# Fitting a minibinder to a helical patch on an enzyme

The binder covers a helix, the loop after it and a short helical turn on 2-C-methyl-D-erythritol 2,4-cyclodiphosphate synthase from Sodalis glossinidius. This surface mixes nonpolar side chains with charged ones. All structures and binding outcomes here are computed predictions, not laboratory measurements.

Target sequence: MRIGHGFDVHKFGGEGPLIIGGVRIPYPQGLLAHSDGDVALHTATDALLGAAALGDIGKLFPDTDSAFKGADSRALLREAWRRIAAKGYRLGNLDITLIAQVPKMALHIPQMRVNIAEDLGCHMDDVNVKATTTEQLGFTGRGEGIACEAVALLVRTS

Starting binder, 66 residues: GFEASMRIRDGVLDLLVRLDNPSERARQLADIYMRAAREAVEAGNDDLARKFFNTMYAKIEAEVNR

This is the structural model for those sequences.
Amino acid sequence: MRIGHGFDVHKFGGEGPLIIGGVRIPYPQGLLAHSDGDVALHTATDALLGAAALGDIGKLFPDTDSAFKGADSRALLREAWRRIAAKGYRLGNLDITLIAQVPKMALHIPQMRVNIAEDLGCHMDDVNVKATTTEQLGFTGRGEGIACEAVALLVRTS
Amino acid sequence: GFEASMRIRDGVLDLLVRLDNPSERARQLADIYMRAAREAVEAGNDDLARKFFNTMYAKIEAEVNR
Repeated sequence: MRIGHGFDVHKFGGEGPLIIGGVRIPYPQGLLAHSDGDVALHTATDALLGAAALGDIGKLFPDTDSAFKGADSRALLREAWRRIAAKGYRLGNLDITLIAQVPKMALHIPQMRVNIAEDLGCHMDDVNVKATTTEQLGFTGRGEGIACEAVALLVRTS
Repeated sequence: GFEASMRIRDGVLDLLVRLDNPSERARQLADIYMRAAREAVEAGNDDLARKFFNTMYAKIEAEVNR
């Protein structure tokens, strides 16, 4: 069995849309990024790549590679997963923690889990998404951005 | 509620008629969306359960017709 960890932070900015876990969430701003700013999917992708020892999302999908220009974060997750599965791994489980004071995530979590399970071709029980605040402390507590952590377990298929 | 659970079951039965030899992707989609819809019903969110069922049916129908 192999473990991987991902961590990512994005600052609020622009007019949106705010996309987290592949879900558009009503909010006046989005997250600043070169992509769609989906901090949950980026973090999950990094955890999965880490578990496979394939580096991180920036190594696999450099901004300079035209093959991935304009790809949304779900497409990057599916491509990363295709490469991981081709190395003979299957998902054990994936656990994602969103760290945000705003907006509230709870009503959107079921759709996030569906999106991720669909992209990974796994069971809903293999994907968890949870959210917490930092009790109004720090940059997340001031509503300046969203942090995310993820842990992934990979198991060999053969 | 009960009525939402019955609609989900009936929709799955309709899909099973089509799945005499379903693709691996069609089986995965059914498993994912059926679980999500059941969880939404258990949480008392019948609107979300209906959304998951309708999305599942559309995605599996598209997969079967590829």

The target offers nonpolar Pro110, Val114, Ala117 and Met124, alongside charged Arg113, Glu118 and Asp125. Two binder helices lie against them. Each mutant is made from, and compared with, the parent sequence, meaning the best design so far. Every swap is in the binder.

## Lysine in place of Tyr33

Problem: True or false: this mutant is predicted to outperform the parent sequence in binding the target.

Solution: False, it is predicted to underperform badly. Tyr33, on the binder's first helix, rests against target Val114 and hydrogen-bonds to target Glu118. With lysine, the binder has no reliable placement. Lysine could pair with a glutamate, but probably cannot replace the ring's broad nonpolar face. Tyrosine stays.

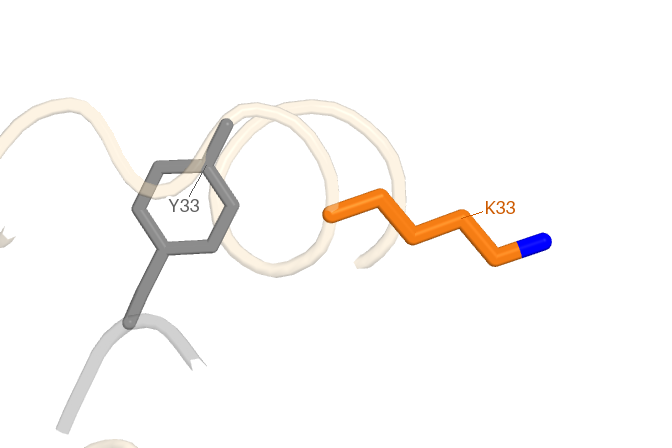
Lysine in place of Tyr33, with the old binder overlaid on the new pose, the old side chain gray and the new orange; target residues, otherwise blue, are too distant to draw. Throughout, dashed lines are the polar contacts of just the one model drawn; only those that persist from model to model count as bonds in the text.

## Leucine in place of Phe52

Problem: Is this mutant a predicted improvement over the parent sequence?

Solution: No, it is a large predicted step backward. Phe52, on the binder's second helix, touches target Pro110, Gln111 and Val114. Leucine leaves the docking uncertain, suggesting that a smaller side chain cannot span this patch even when nonpolar. Phenylalanine stays.

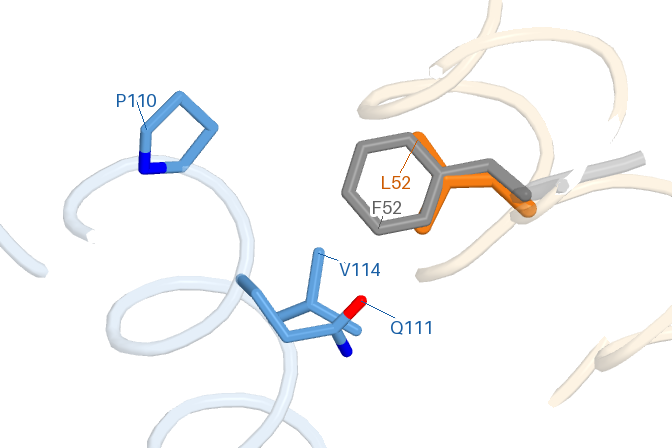
Leucine in place of Phe52, with target Pro110, Gln111 and Val114.

## Leucine in place of Ile32, glutamate in place of Arg35 and Lys51

Problem: True or false: these swaps are expected to favor binding.

Solution: False; they are expected to disfavor it and are dropped. On the first helix, Leu32 keeps isoleucine's partners. Glu35 gains a hydrogen bond to the backbone of target Met124 but loses arginine's salt bridge to target Asp125. Position 51 has no steady contact either way. Binder Gln28 also loses its hydrogen bond to target Gly121. Reversing the charge near Asp125 may hurt, though no swap is tested alone.

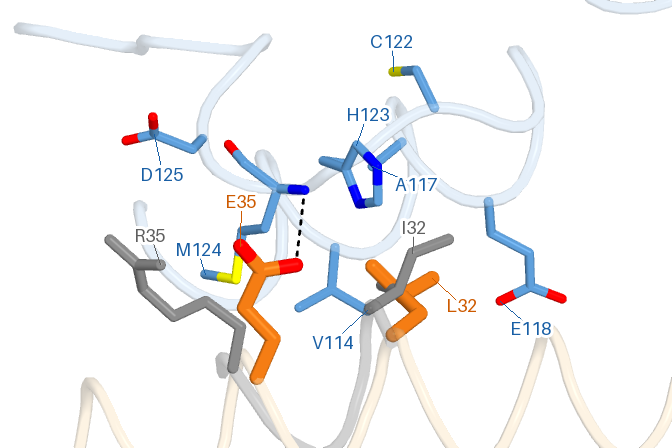
Leucine in place of Ile32 and glutamate in place of Arg35, with target residues including Val114, Met124 and Asp125.

## Leucine in place of Ala4 and Glu39, glutamate in place of Lys51

Problem: True or false: this mutant would beat the parent sequence in modelled binding.

Solution: False, it falls short in the prediction and is set aside. Binder Glu39, on the first helix, forms a salt bridge with target Arg113, whereas leucine only grazes target Arg113 and Met124. Positions 4 and 51 make no lasting contact. The bridge may be worth more than relief from the like charge of nearby target Asp125.

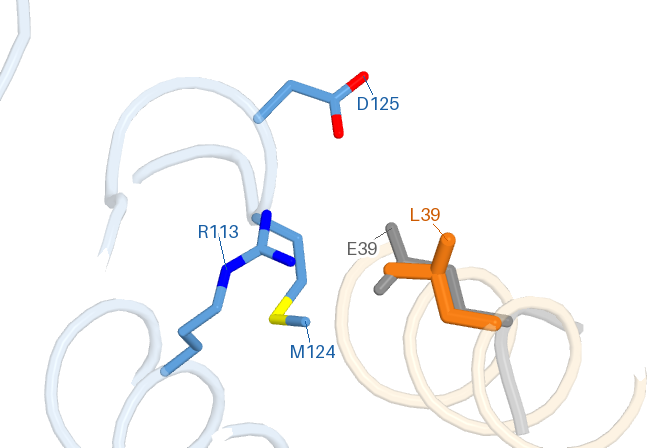
Leucine in place of Glu39, with target Arg113, Met124 and Asp125.

## Valine in place of Ile32, methionine in place of Tyr33, leucine in place of Ala36 and Phe52

Problem: Does this mutant improve predicted binding?

Solution: No, it fares far worse and is discarded. Binder Ile32, Tyr33 and Phe52 all meet target Val114, which binder Ala36 just brushes. The mutant finds no dependable pose. All the replacements are nonpolar, so shape probably matters as well as greasiness.

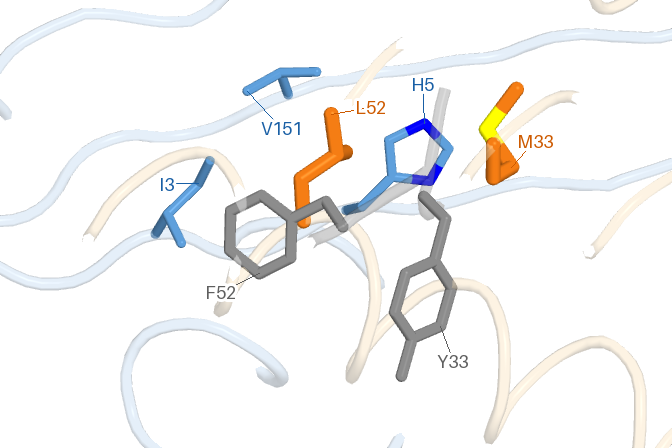
Leucine in place of Phe52 and methionine in place of Tyr33, old binder overlaid on the new pose, with target Ile3, His5 and Val151.

## Arginine in place of Leu29

Problem: True or false: this swap is predicted to favor binding.

Solution: False; predicted binding weakens, so leucine stays. Leu29, on the first helix, lies against target Glu118. Arginine forms a salt bridge there instead, but binder Lys59 stops packing against that glutamate and binder Gln28 loses its hydrogen bond. Since Glu118 already pairs with binder Arg25 and Lys59, another positive charge may mostly crowd it.

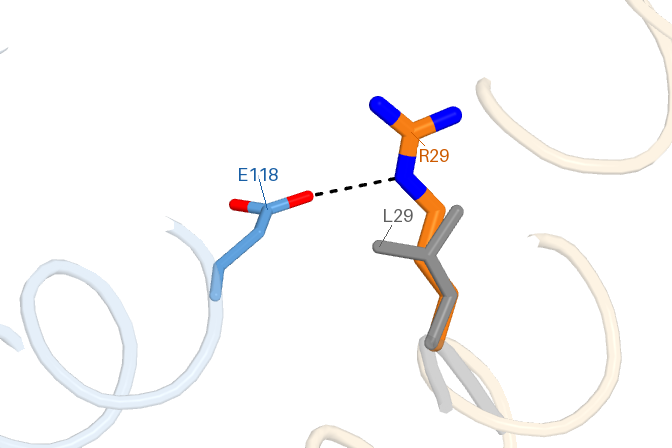
Arginine in place of Leu29, with target Glu118.

## Arginine in place of Lys59

Problem: True or false: this mutant is expected to bind better than the parent sequence.

Solution: False, it is expected to bind less well. Lys59, on the second helix, both presses against target Glu118 and pairs with its charge. Arginine keeps only the salt bridge, and binder Gln28 loses its bond to the backbone of target Gly121. The slimmer lysine seems to fit better and is retained.

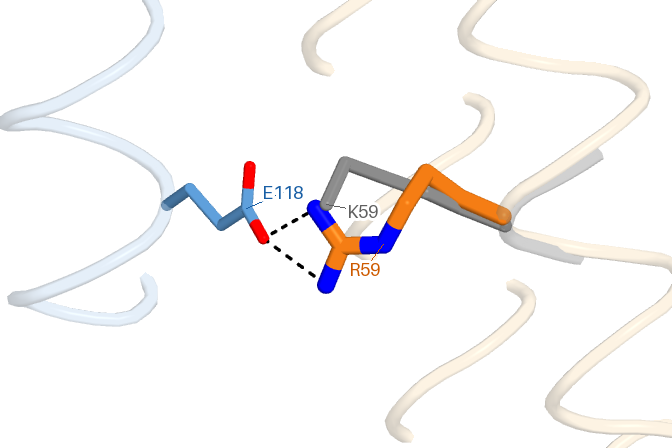
Arginine in place of Lys59, with target Glu118.

## Leucine in place of Gln28, histidine in place of Tyr33, tyrosine in place of Glu39, serine in place of Phe52

Problem: Is this mutant an improvement in computed binding?

Solution: No, it is a major setback and is dropped. The original residues reach across the site, from target Pro110 and Arg113 to Glu118 and Gly121. Without them, no convincing complex emerges. Losing Tyr33 and Phe52, each sensitive alone, is a plausible cause.

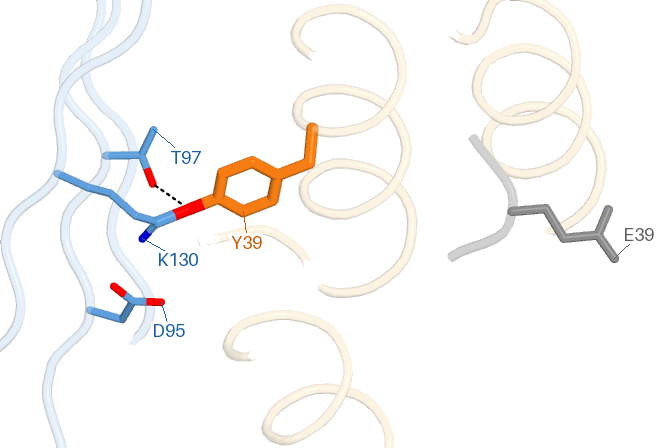
Tyrosine in place of Glu39, old binder overlaid on the new pose, with target Asp95, Thr97 and Lys130.

## Aspartate in place of Ala36 and Glu39, glutamate in place of Lys51

Problem: True or false: these swaps would favor modelled binding.

Solution: False; modelled binding suffers greatly, and the parent sequence stands. The binder's placement becomes uncertain. Aspartate at 36 would bring charge beside nonpolar target Val114 and Met124, while at 39 it may be too short to reach target Arg113. Their separate effects are unknown.

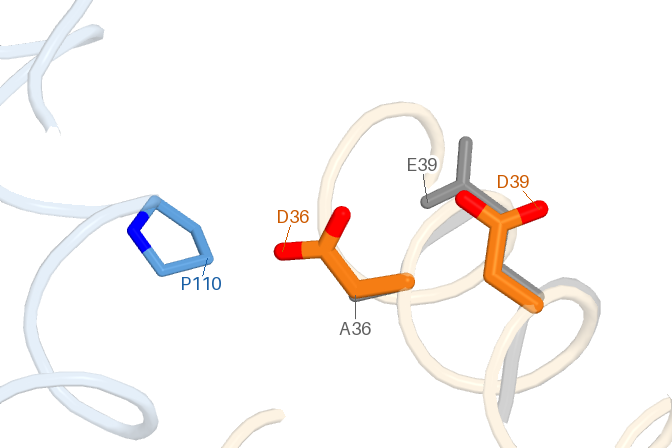
Aspartate in place of Glu39 and Ala36, old binder overlaid on the new pose, with target Pro110.

## Methionine in place of Ala4, tyrosine in place of Asp20, glutamate in place of Val64

Problem: True or false: this mutant is predicted to outperform the parent sequence.

Solution: True, it is predicted to bind better and becomes the parent sequence. The positions lie on the first strand, a loop and the second helix, respectively. None steadily touches the target before or after, so contacts do not explain the gain.

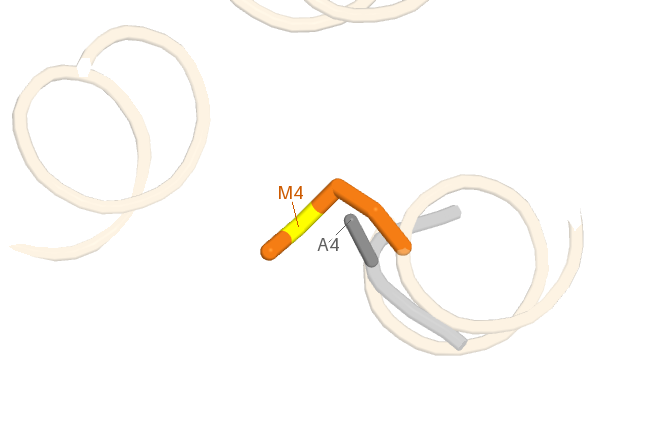
Methionine in place of Ala4, with no target residue near enough to draw.

## Glutamine in place of Met34 and Thr55, glutamate in place of Lys51, aspartate in place of Asn54

Problem: Is this mutant an improvement in predicted binding?

Solution: Yes, a slight one, and all four swaps carry forward. On the second helix, Gln55 hydrogen-bonds to target Gln111, where the shorter threonine has no steady contact. Position 51 loses its faint touch on that residue, while 34 and 54 remain without partners. Binder Ile32 slips off target Glu118, and binder Lys59 nears the like charge of target Arg74. The new bond may help, but cannot be credited alone.

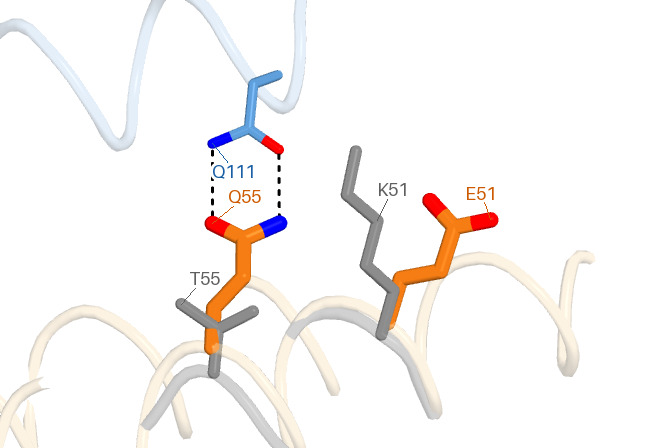
Glutamine in place of Thr55 and glutamate in place of Lys51, with target Gln111.

## Isoleucine in place of Ala37, alanine in place of Asp47, arginine in place of Glu61

Problem: True or false: these swaps are expected to favor binding.

Solution: False; expected binding is about the same, so they are not kept. None of these helical positions engages the target in either form. Binder Asp31 loses a hydrogen bond to target His123, while binder Lys59 is no longer near target Arg74, changes that might offset each other.

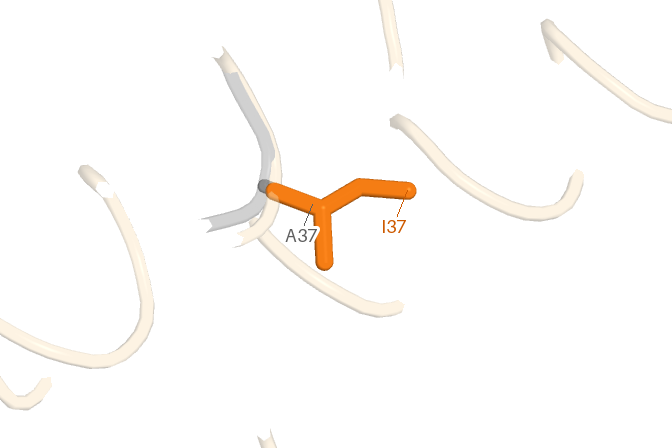
Isoleucine in place of Ala37, with no target residue near enough to draw.

## Asparagine in place of Leu29 and Gln55, tyrosine in place of Asp31

Problem: True or false: this mutant would surpass the parent sequence in computed binding.

Solution: False, it falls far behind and is discarded. Asn29 still touches target Glu118, and binder Ile32 regains contact there, but binder Tyr33 loses its hydrogen bond and Lys59 its packing. Tyr31 and Asn55 also forfeit the bonds to target His123 and Gln111, respectively. These losses probably add up.

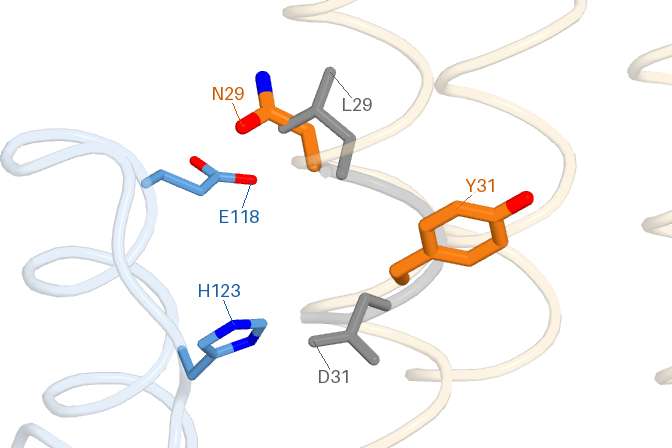
Asparagine in place of Leu29 and tyrosine in place of Asp31, with target Glu118 and His123.

## Serine in place of Leu29, threonine in place of Ala36, methionine in place of Glu39, asparagine in place of Lys59

Problem: Is this mutant a predicted improvement?

Solution: No, predicted binding is much poorer, and the parent sequence stays. Binder Leu29 and Lys59 normally contact target Glu118, and binder Glu39 pairs with target Arg113. The mutant cannot be placed with confidence, perhaps because it removes charge pairs at both ends of the target helix.

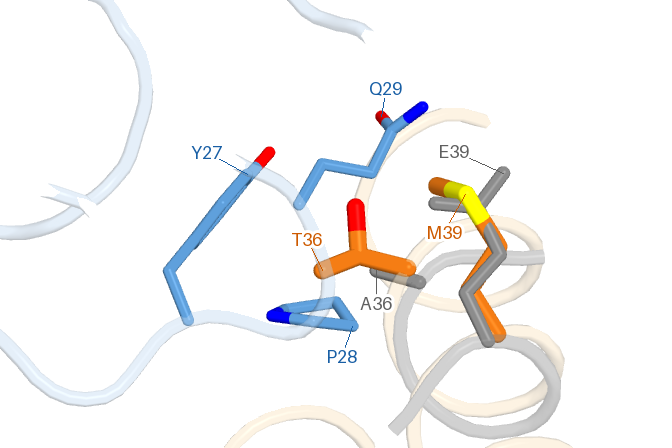
Methionine in place of Glu39 and threonine in place of Ala36, old binder overlaid on the new pose, with target Tyr27, Pro28 and Gln29.

## Arginine in place of Leu16

Problem: True or false: this swap is predicted to favor binding.

Solution: True, predicted binding improves, and the swap is kept. Neither residue at this second-strand position holds a steady target contact. Elsewhere, binder Ile32 again meets target Glu118, and binder Lys59 is clear of target Arg74. The benefit appears indirect, and the contacts do not reveal how it arises.

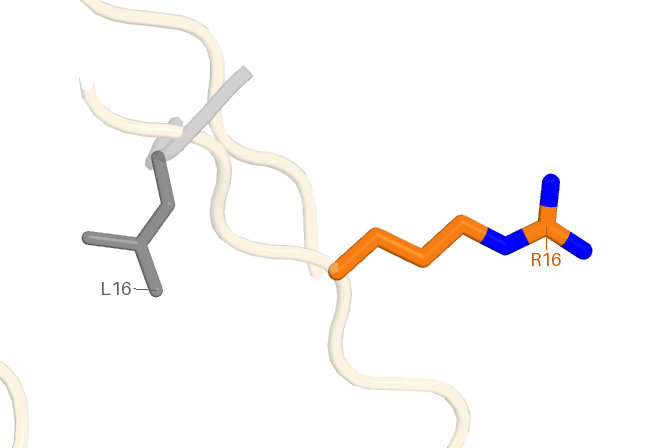
Arginine in place of Leu16, old binder overlaid on the new pose, with no target residue near enough to draw.

## What this target wants from a binder

The Arg16 mutant is the best design overall, with a confidently modelled interface and far better predicted binding than the start.

Final sequence: GFEMSMRIRDGVLDLRVRLYNPSERARQLADIYQRAAREAVEAGNDDLAREFFDQMYAKIEAEENR

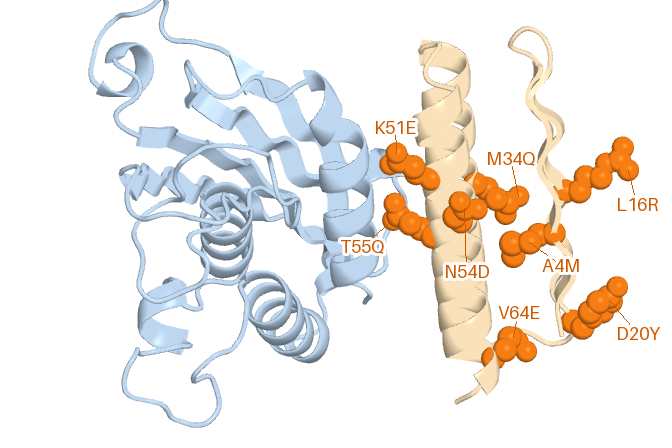
The whole final complex, target pale blue and binder pale orange, with side chains that differ from the start as orange spheres.

The predictions favor aromatic Tyr33 and Phe52 around target Val114, supported by nonpolar Ile32 and Leu48 reaching target Met124 and Pro110. At target Glu118, they favor the binder's nonpolar Leu29, hydrogen-bonding Tyr33 and positive Lys59. Around the edge, the best design pairs binder Arg35 with target Asp125 and binder Glu39 with target Arg113, while binder Asp31 and Gln55 hydrogen-bond to target His123 and Gln111.

The predictions argue against replacing either aromatic residue or putting arginine at 29 or 59. Less directly, since those swaps come in groups, they discourage breaking the edge salt bridges or enlarging Ala36. The clearest predicted gains come from preserving the contact face and changing positions outside it.